Engineer: The target is a CHY-type domain-containing protein, possibly just one domain of it, and the binder is an antibody Fv.

Target: MKLFLFQGKKIEKKRSEKSVIVKGLDLDIHTRCRHYAAQRDIIAIKFKCCDTYFACFECHEEIADHPSLVWNKEERNTTAVLCGSCSHQLTIQEYMDSKNYCPKCHSAFNPGCQNHYHLYFGS

Starting design: VH: EVQLVQSGAEVKKPGSSVKVSCKASGGTFSKSIFSWVRQAPGQGLEWMGAILVINGYTNYAQKFQGRVTITADESTSTAYMELSSLRSEDTAVYYCARASEGTFALEYWGQGTLVTVSS VL: NFMLTQPHSVSESPGKTVTISCTRSSGKIRRKLLQWYQQRPGSAPTTVIYEASKRPSGVPDRFSGSIDSSSNSASLTISGLKTEDEADYYCQSIDLGGDIYIFGGGTKLTVL

Predicted structure:
Amino acid sequence: MKLFLFQGKKIEKKRSEKSVIVKGLDLDIHTRCRHYAAQRDIIAIKFKCCDTYFACFECHEEIADHPSLVWNKEERNTTAVLCGSCSHQLTIQEYMDSKNYCPKCHSAFNPGCQNHYHLYFGS
Amino acid sequence: EVQLVQSGAEVKKPGSSVKVSCKASGGTFSKSIFSWVRQAPGQGLEWMGAILVINGYTNYAQKFQGRVTITADESTSTAYMELSSLRSEDTAVYYCARASEGTFALEYWGQGTLVTVSS
Amino acid sequence: NFMLTQPHSVSESPGKTVTISCTRSSGKIRRKLLQWYQQRPGSAPTTVIYEASKRPSGVPDRFSGSIDSSSNSASLTISGLKTEDEADYYCQSIDLGGDIYIFGGGTKLTVL
Repeated sequence: MKLFLFQGKKIEKKRSEKSVIVKGLDLDIHTRCRHYAAQRDIIAIKFKCCDTYFACFECHEEIADHPSLVWNKEERNTTAVLCGSCSHQLTIQEYMDSKNYCPKCHSAFNPGCQNHYHLYFGS
Repeated sequence: EVQLVQSGAEVKKPGSSVKVSCKASGGTFSKSIFSWVRQAPGQGLEWMGAILVINGYTNYAQKFQGRVTITADESTSTAYMELSSLRSEDTAVYYCARASEGTFALEYWGQGTLVTVSS
Repeated sequence: NFMLTQPHSVSESPGKTVTISCTRSSGKIRRKLLQWYQQRPGSAPTTVIYEASKRPSGVPDRFSGSIDSSSNSASLTISGLKTEDEADYYCQSIDLGGDIYIFGGGTKLTVL
């Protein structure tokens, strides 16, 4: 894993098996970050504005030099969610239908993330 | 139109528990996020916790962890907050509040329930 | 968790403009996470500003909000001040590292 410092912040890039890069602060191997480090905090989100996976909204806002853009409802077939446990990628719709489990490896996602959907996905 | 109607005032003894109800009408109960916020006399607003009704996920402020339980009953469209091991400093007005869809704003508030803890 | 600090009280005359500040102690203040509530005596709070600067339906346009990134603070501004604006005002944000709602200590606005 290659450590990348940005504006005095410690930025860790975690490489998936298929060369998918995830950005965030204090990342672990399951894409947990400084802001969400619980056992089930294992998803990363691709941001529309930069086509880049970040561990969470706050990681994007601290690292990026631009405001976030949300995916609109018509874009929900876009692959934009990554399971940090097995590196499986989901469309937004597949993630919303997943009932908080990875469809490939069955690792549990944090159900509290539904409280934040509007930060990433439009209604 | 969303309306939240809470149960009536209660007088409790130290060491007991209280369970406040919040009956919701309007909107879609199953997609709701309900917060509980209290206000001691002459004091500010204090967030206690919330429930995401669709999956039952609860989240509590550290101060109340272990003493508060927030639940929801879809069949009656009612959210509940139970606070145990009551003390005099738990005397407060307890509000339920529902977040606006698509924001974190608490747009809909119940009328408040006064809980008085005295011997 | 961070704290949100507000002045304890502010006062101003009818027709004038008042500004109430809300300073975040740690971590960067975020417009999408910042709300203002009004609470009149004996009543439940009501939302007057959400997402730092947006007004709910029914809130007069003399209520406005802003963020100052350099001071890590938000401001609620009430112009054309009316006696009915006399209330307590709370800012509120979210600590996303646990989805914890944080309220400021509140500001008592007196209209003299």

Where do they meet?

Analyst: On a largely helical patch that includes target Y36, F57, E58 and much of P111 through L119. Every structure and outcome here is computed, not measured. Numbering runs sequentially along each chain; binder residues carry VH or VL, and all others are the target's. Each trial is compared with the baseline, the best design so far, and only improvements carry forward.

Engineer: After VL R30F, does the binder attach better?

Analyst: No, it is predicted to attach less well. This CDR-L1 arginine forms a salt bridge with E58 and rests against E61. Phenylalanine yields no reliable pose, probably because that acidic patch favors a positive charge.

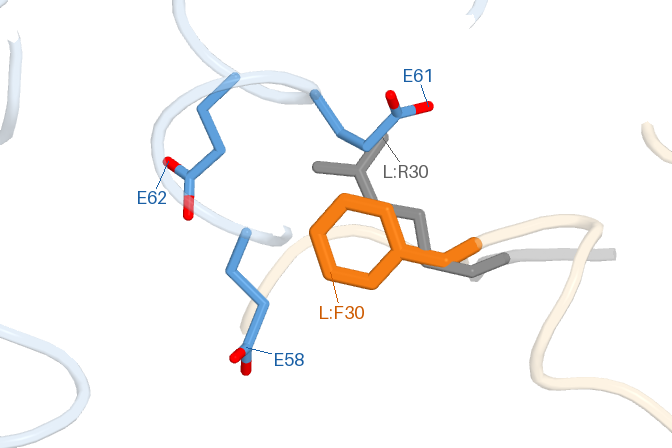
VL R30F beside target E58, E61 and E62, with the old side chain gray, the new one orange and target residues blue. In every panel, a dashed line is a polar contact in that particular model; some don't hold up in repeat predictions, and the text doesn't count them.

Engineer: Is VH Y57R expected to enhance or reduce affinity?

Analyst: It is expected to reduce it. The CDR-H2 tyrosine lies against P111 and G112, a surface that plausibly suits a flat ring. With arginine, the binder's placement is uncertain.

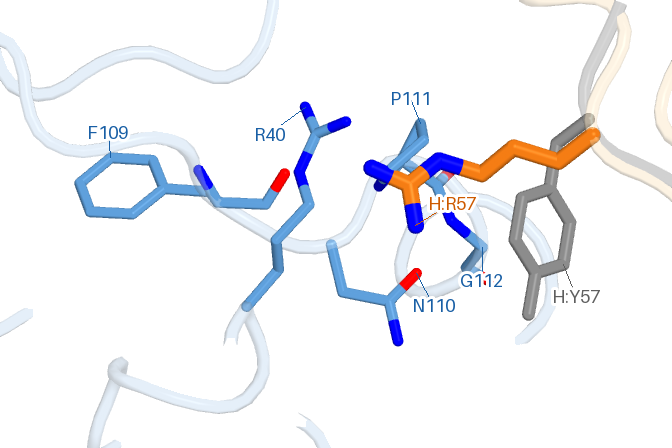
VH Y57R, overlaid on the earlier pose, near target P111 and G112.

Engineer: Does VL L96F outperform the baseline?

Analyst: Yes, in predicted binding, and it becomes the baseline. Both residues at this CDR-L3 position touch Y36, F57 and L119 and hydrogen-bond to Y36 through their backbone. The unchanged contacts don't explain the gain.

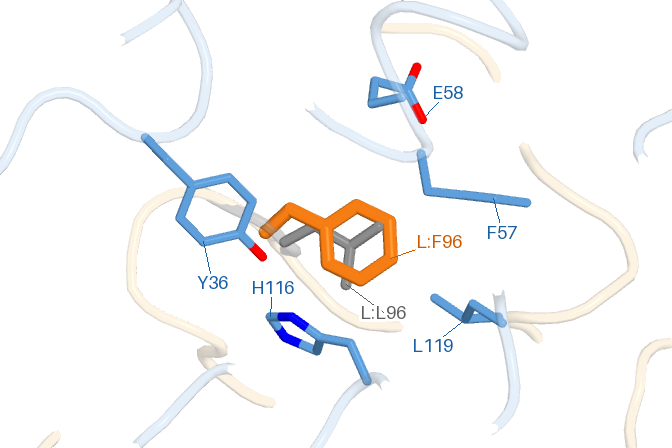
VL L96F among target Y36, F57 and L119.

Engineer: Say we introduce VH N55W. Gain, loss or no real change?

Analyst: A large predicted loss. The CDR-H2 asparagine hydrogen-bonds to Q114 and the backbone of P111. Tryptophan gives no dependable pose and may be too bulky to reproduce those bonds.

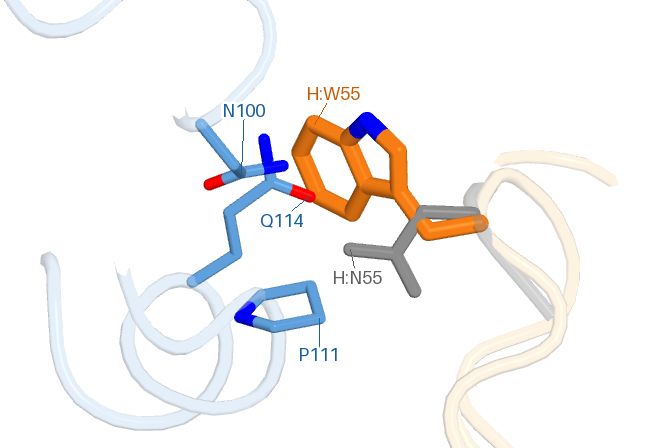
VH N55W, overlaid on the earlier pose, near target P111 and Q114.

Engineer: Does the binder attach better with VH L52I?

Analyst: Yes, modelled attachment improves, so the edit stays. In CDR-H2, leucine touches only Q114, while isoleucine also reaches G112 and N115. Branching nearer the backbone seems to fit this surface, although VL D99 stops packing against H116.

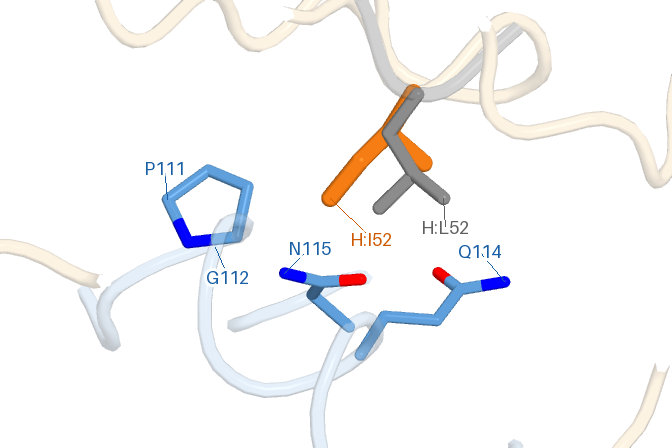
VH L52I beside target G112, Q114 and N115.

Engineer: On this baseline, should VH N55W enhance or reduce affinity?

Analyst: A sharp reduction is expected. Asparagine now bonds only to the P111 backbone, yet tryptophan again leaves the pose unresolved. The neighboring isoleucine apparently doesn't help accommodate it.

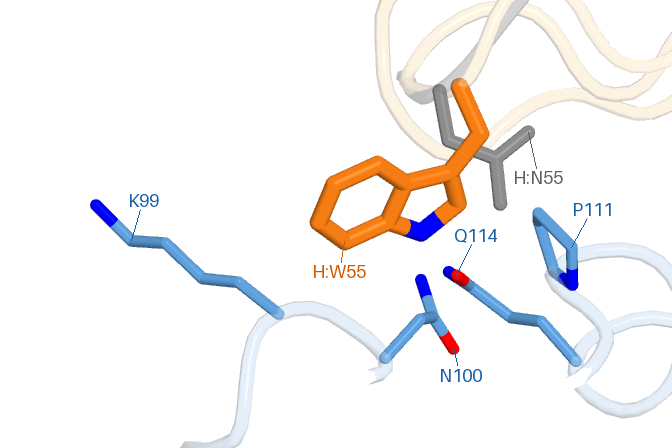
VH N55W, overlaid on the earlier pose, near target N100, P111 and Q114.

Engineer: Does VH F104V beat the baseline?

Analyst: No, it is predicted to underperform badly. The CDR-H3 phenylalanine nestles against H116, H118 and L119. Valine, which gives no trustworthy pose, is also hydrophobic but probably too short to span them.

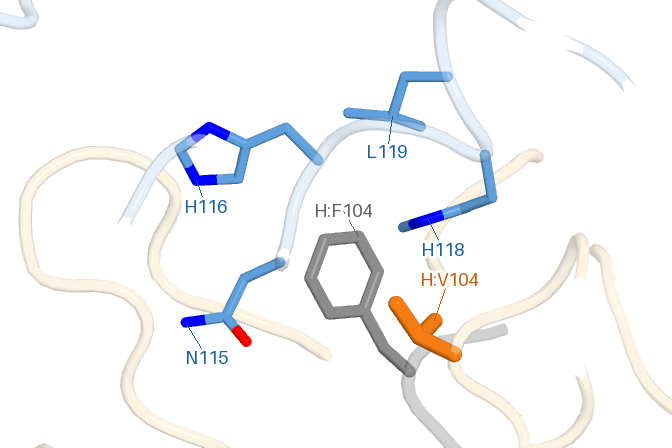
VH F104V facing target H116, H118 and L119.

Engineer: Suppose we revert with VL F96L. Gain or loss?

Analyst: No real change is predicted, so phenylalanine stays. Leucine keeps Y36 and L119 but gives up F57 and E58, which the ring touches in this baseline. The contacts don't explain why the earlier advantage disappears.

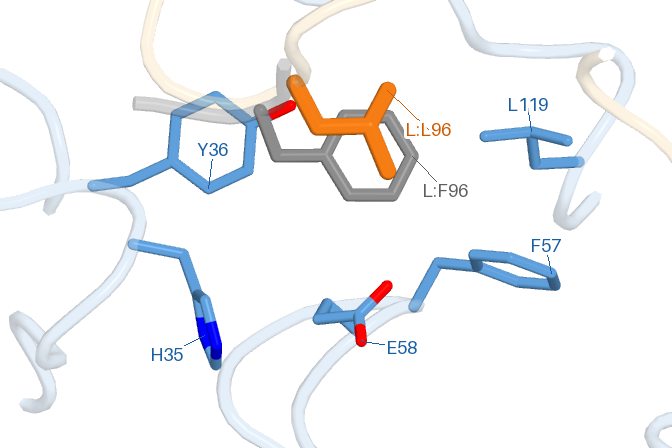
VL F96L among target Y36, F57, E58 and L119.

Engineer: Is attachment better after VH Y57A?

Analyst: No, it is computed to be far weaker. Alanine removes the ring covering P111 and G112, and no clear pose emerges. That suggests arginine's trouble there goes beyond its charge.

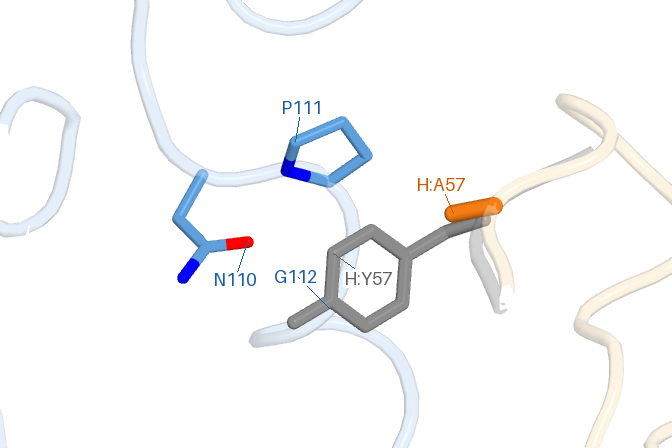
VH Y57A, overlaid on the earlier pose, near target P111 and G112.

Engineer: Would VL D99G be affinity-enhancing or affinity-reducing?

Analyst: Strongly reducing, by prediction. This CDR-L3 aspartate hydrogen-bonds to Y36 and H116, linking two parts of the site. Glycine has no side chain to do that and may loosen the loop; its pose is uncertain.

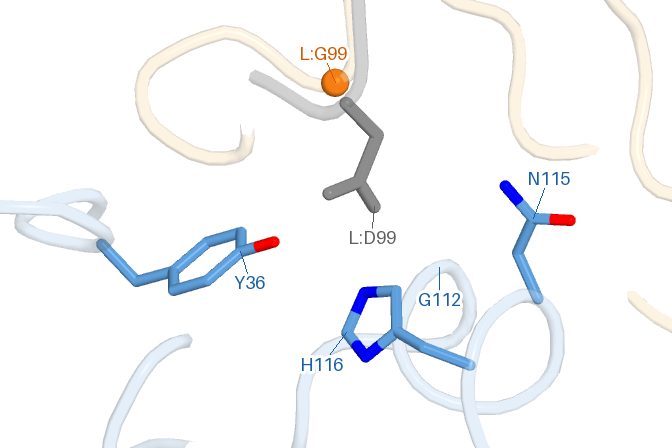
VL D99G, overlaid on the earlier pose, near target Y36 and H116.

Engineer: Does VH A99K outperform the baseline?

Analyst: Yes, by a wide predicted margin, and it is carried forward. The CDR-H3 alanine makes no consistent target contact, whereas lysine is long enough to hydrogen-bond to H118. That bond may drive the gain, but other contacts shift too. VL F96 trades F57 and L119 for H35, and VL D99 packs against N115 and H116 instead of Y36.

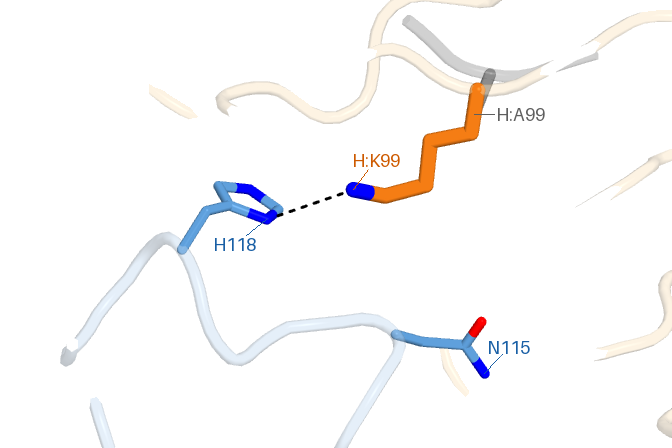
VH A99K beside target N115 and H118.

Engineer: Say we put in VH N55L. Gain or loss?

Analyst: A large computed loss. Leucine touches P111 and Q114 but cannot make asparagine's hydrogen bond to the P111 backbone. VL F96 gains a backbone bond to Y36, while it and VL G97 lose hold of H35. Since leucine is close to asparagine in size, the polar amide seems to matter.

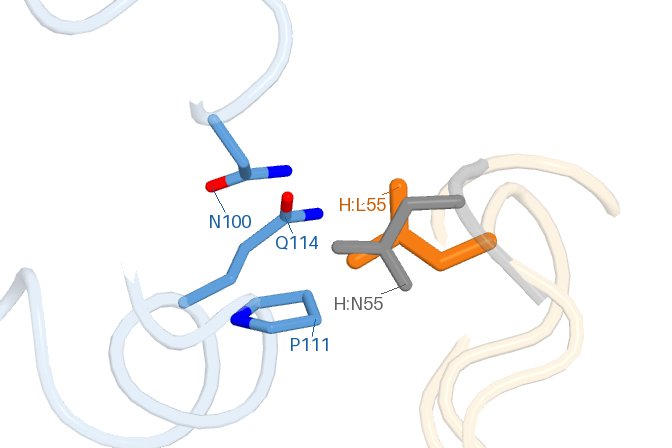
VH N55L beside target P111 and Q114.

Engineer: Does VL D99S make the binder attach better?

Analyst: No, predicted attachment is much poorer, with no settled pose. Aspartate bonds to Y36 and H116 and also touches N115. Serine can hydrogen-bond, but its short, neutral side chain probably cannot serve both partners.

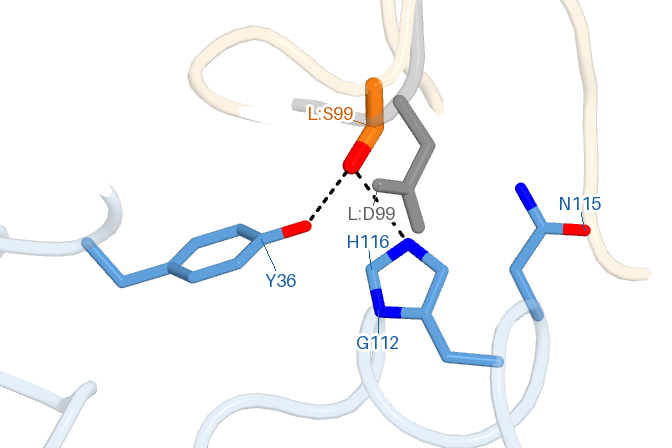
VL D99S near target Y36, N115 and H116.

Engineer: Is VH Y57T likely to raise or lower affinity?

Analyst: It is expected to lower it greatly. Threonine only grazes P111 and G112, where tyrosine packs. All three replacements point to a need for the broad ring.

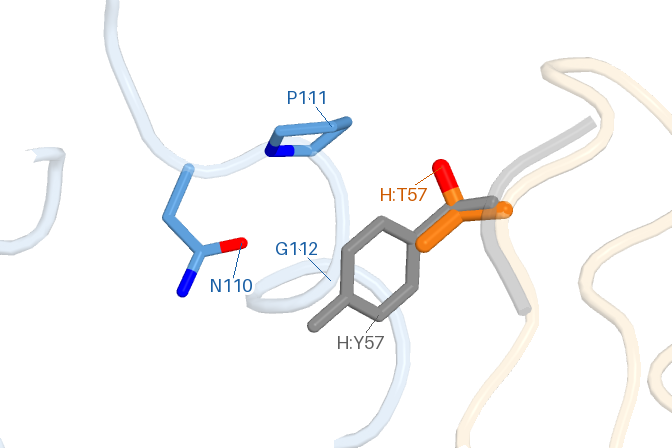
VH Y57T beside target P111 and G112.

Engineer: With VH K99 present, does VL F96L outperform the baseline?

Analyst: No, it is predicted to underperform. Phenylalanine touches H35, Y36 and E58; leucine keeps only Y36, adding a backbone bond to it. VL G97 also loses its backbone-to-backbone bond with H35. The same edit is neutral in the earlier trial, so the ring's value seems to depend on its surroundings.

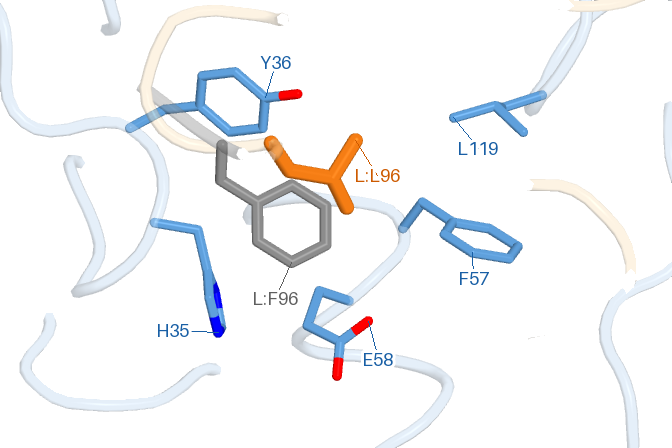
VL F96L among target H35, Y36 and E58.

Engineer: Suppose we make VL D99E. Gain, loss or neither?

Analyst: A predicted loss. Glutamate keeps both hydrogen bonds and adds packing against Y36, while VL F96 moves from H35 to F57 and L119. The extra carbon may nudge the loop, though keeping the carboxylate appears less costly than removing it.

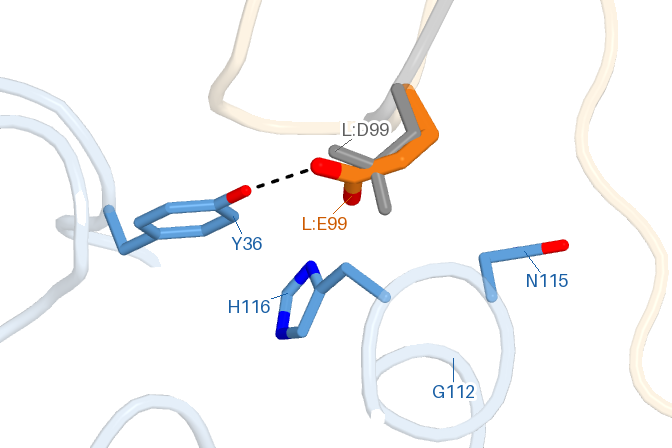
VL D99E near target Y36, N115 and H116.

Engineer: After VH G102Y, does the binder attach better?

Analyst: No, modelled attachment is about as before, so glycine stays. This CDR-H3 glycine just brushes H118. Tyrosine reaches S123, and VL D99 regains packing against Y36, but added contact need not improve a design.

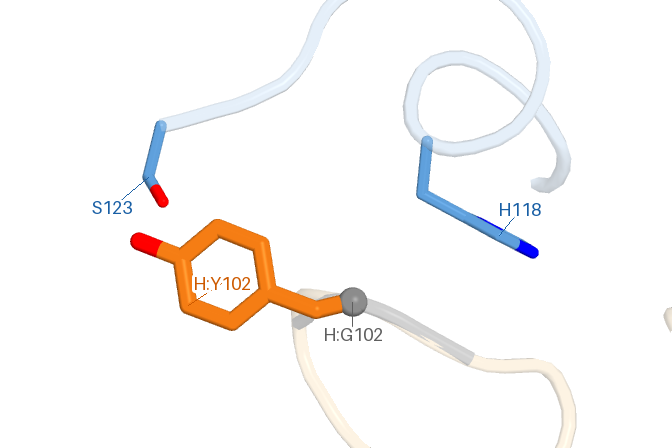
VH G102Y near target H118 and S123.

Engineer: Which design is best overall?

Analyst: VH L52I + VH A99K + VL L96F. It is predicted to bind far better than the start, and its interface is modelled with confidence.

Final design: VH: EVQLVQSGAEVKKPGSSVKVSCKASGGTFSKSIFSWVRQAPGQGLEWMGAIIVINGYTNYAQKFQGRVTITADESTSTAYMELSSLRSEDTAVYYCARKSEGTFALEYWGQGTLVTVSS VL: NFMLTQPHSVSESPGKTVTISCTRSSGKIRRKLLQWYQQRPGSAPTTVIYEASKRPSGVPDRFSGSIDSSSNSASLTISGLKTEDEADYYCQSIDFGGDIYIFGGGTKLTVL

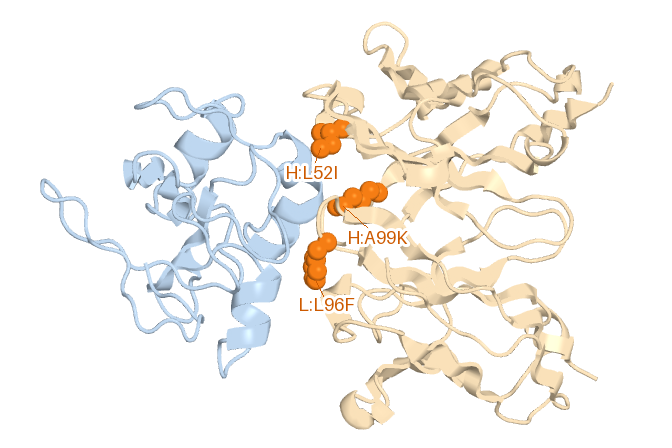
The final complex, with the target pale blue, the binder pale orange and side chains that differ from the start as orange spheres.

Engineer: What does this target want from a binder?

Analyst: The predictions favor aromatic rings at VH Y57, over P111 and G112, and at VH F104, against H116, H118 and L119. Isoleucine suits VH position 52, and phenylalanine suits VL position 96, though its advantage depends on context.

They also favor polar groups with suitable reach: the VH N55 amide for the P111 backbone, the long VH K99 side chain for H118, the short VL D99 carboxylate for Y36 and H116, and the positive VL R30 for E58. Avoid shrinking the rings, putting hydrophobic residues at VH 55 or VL 30, and either trimming or lengthening VL D99.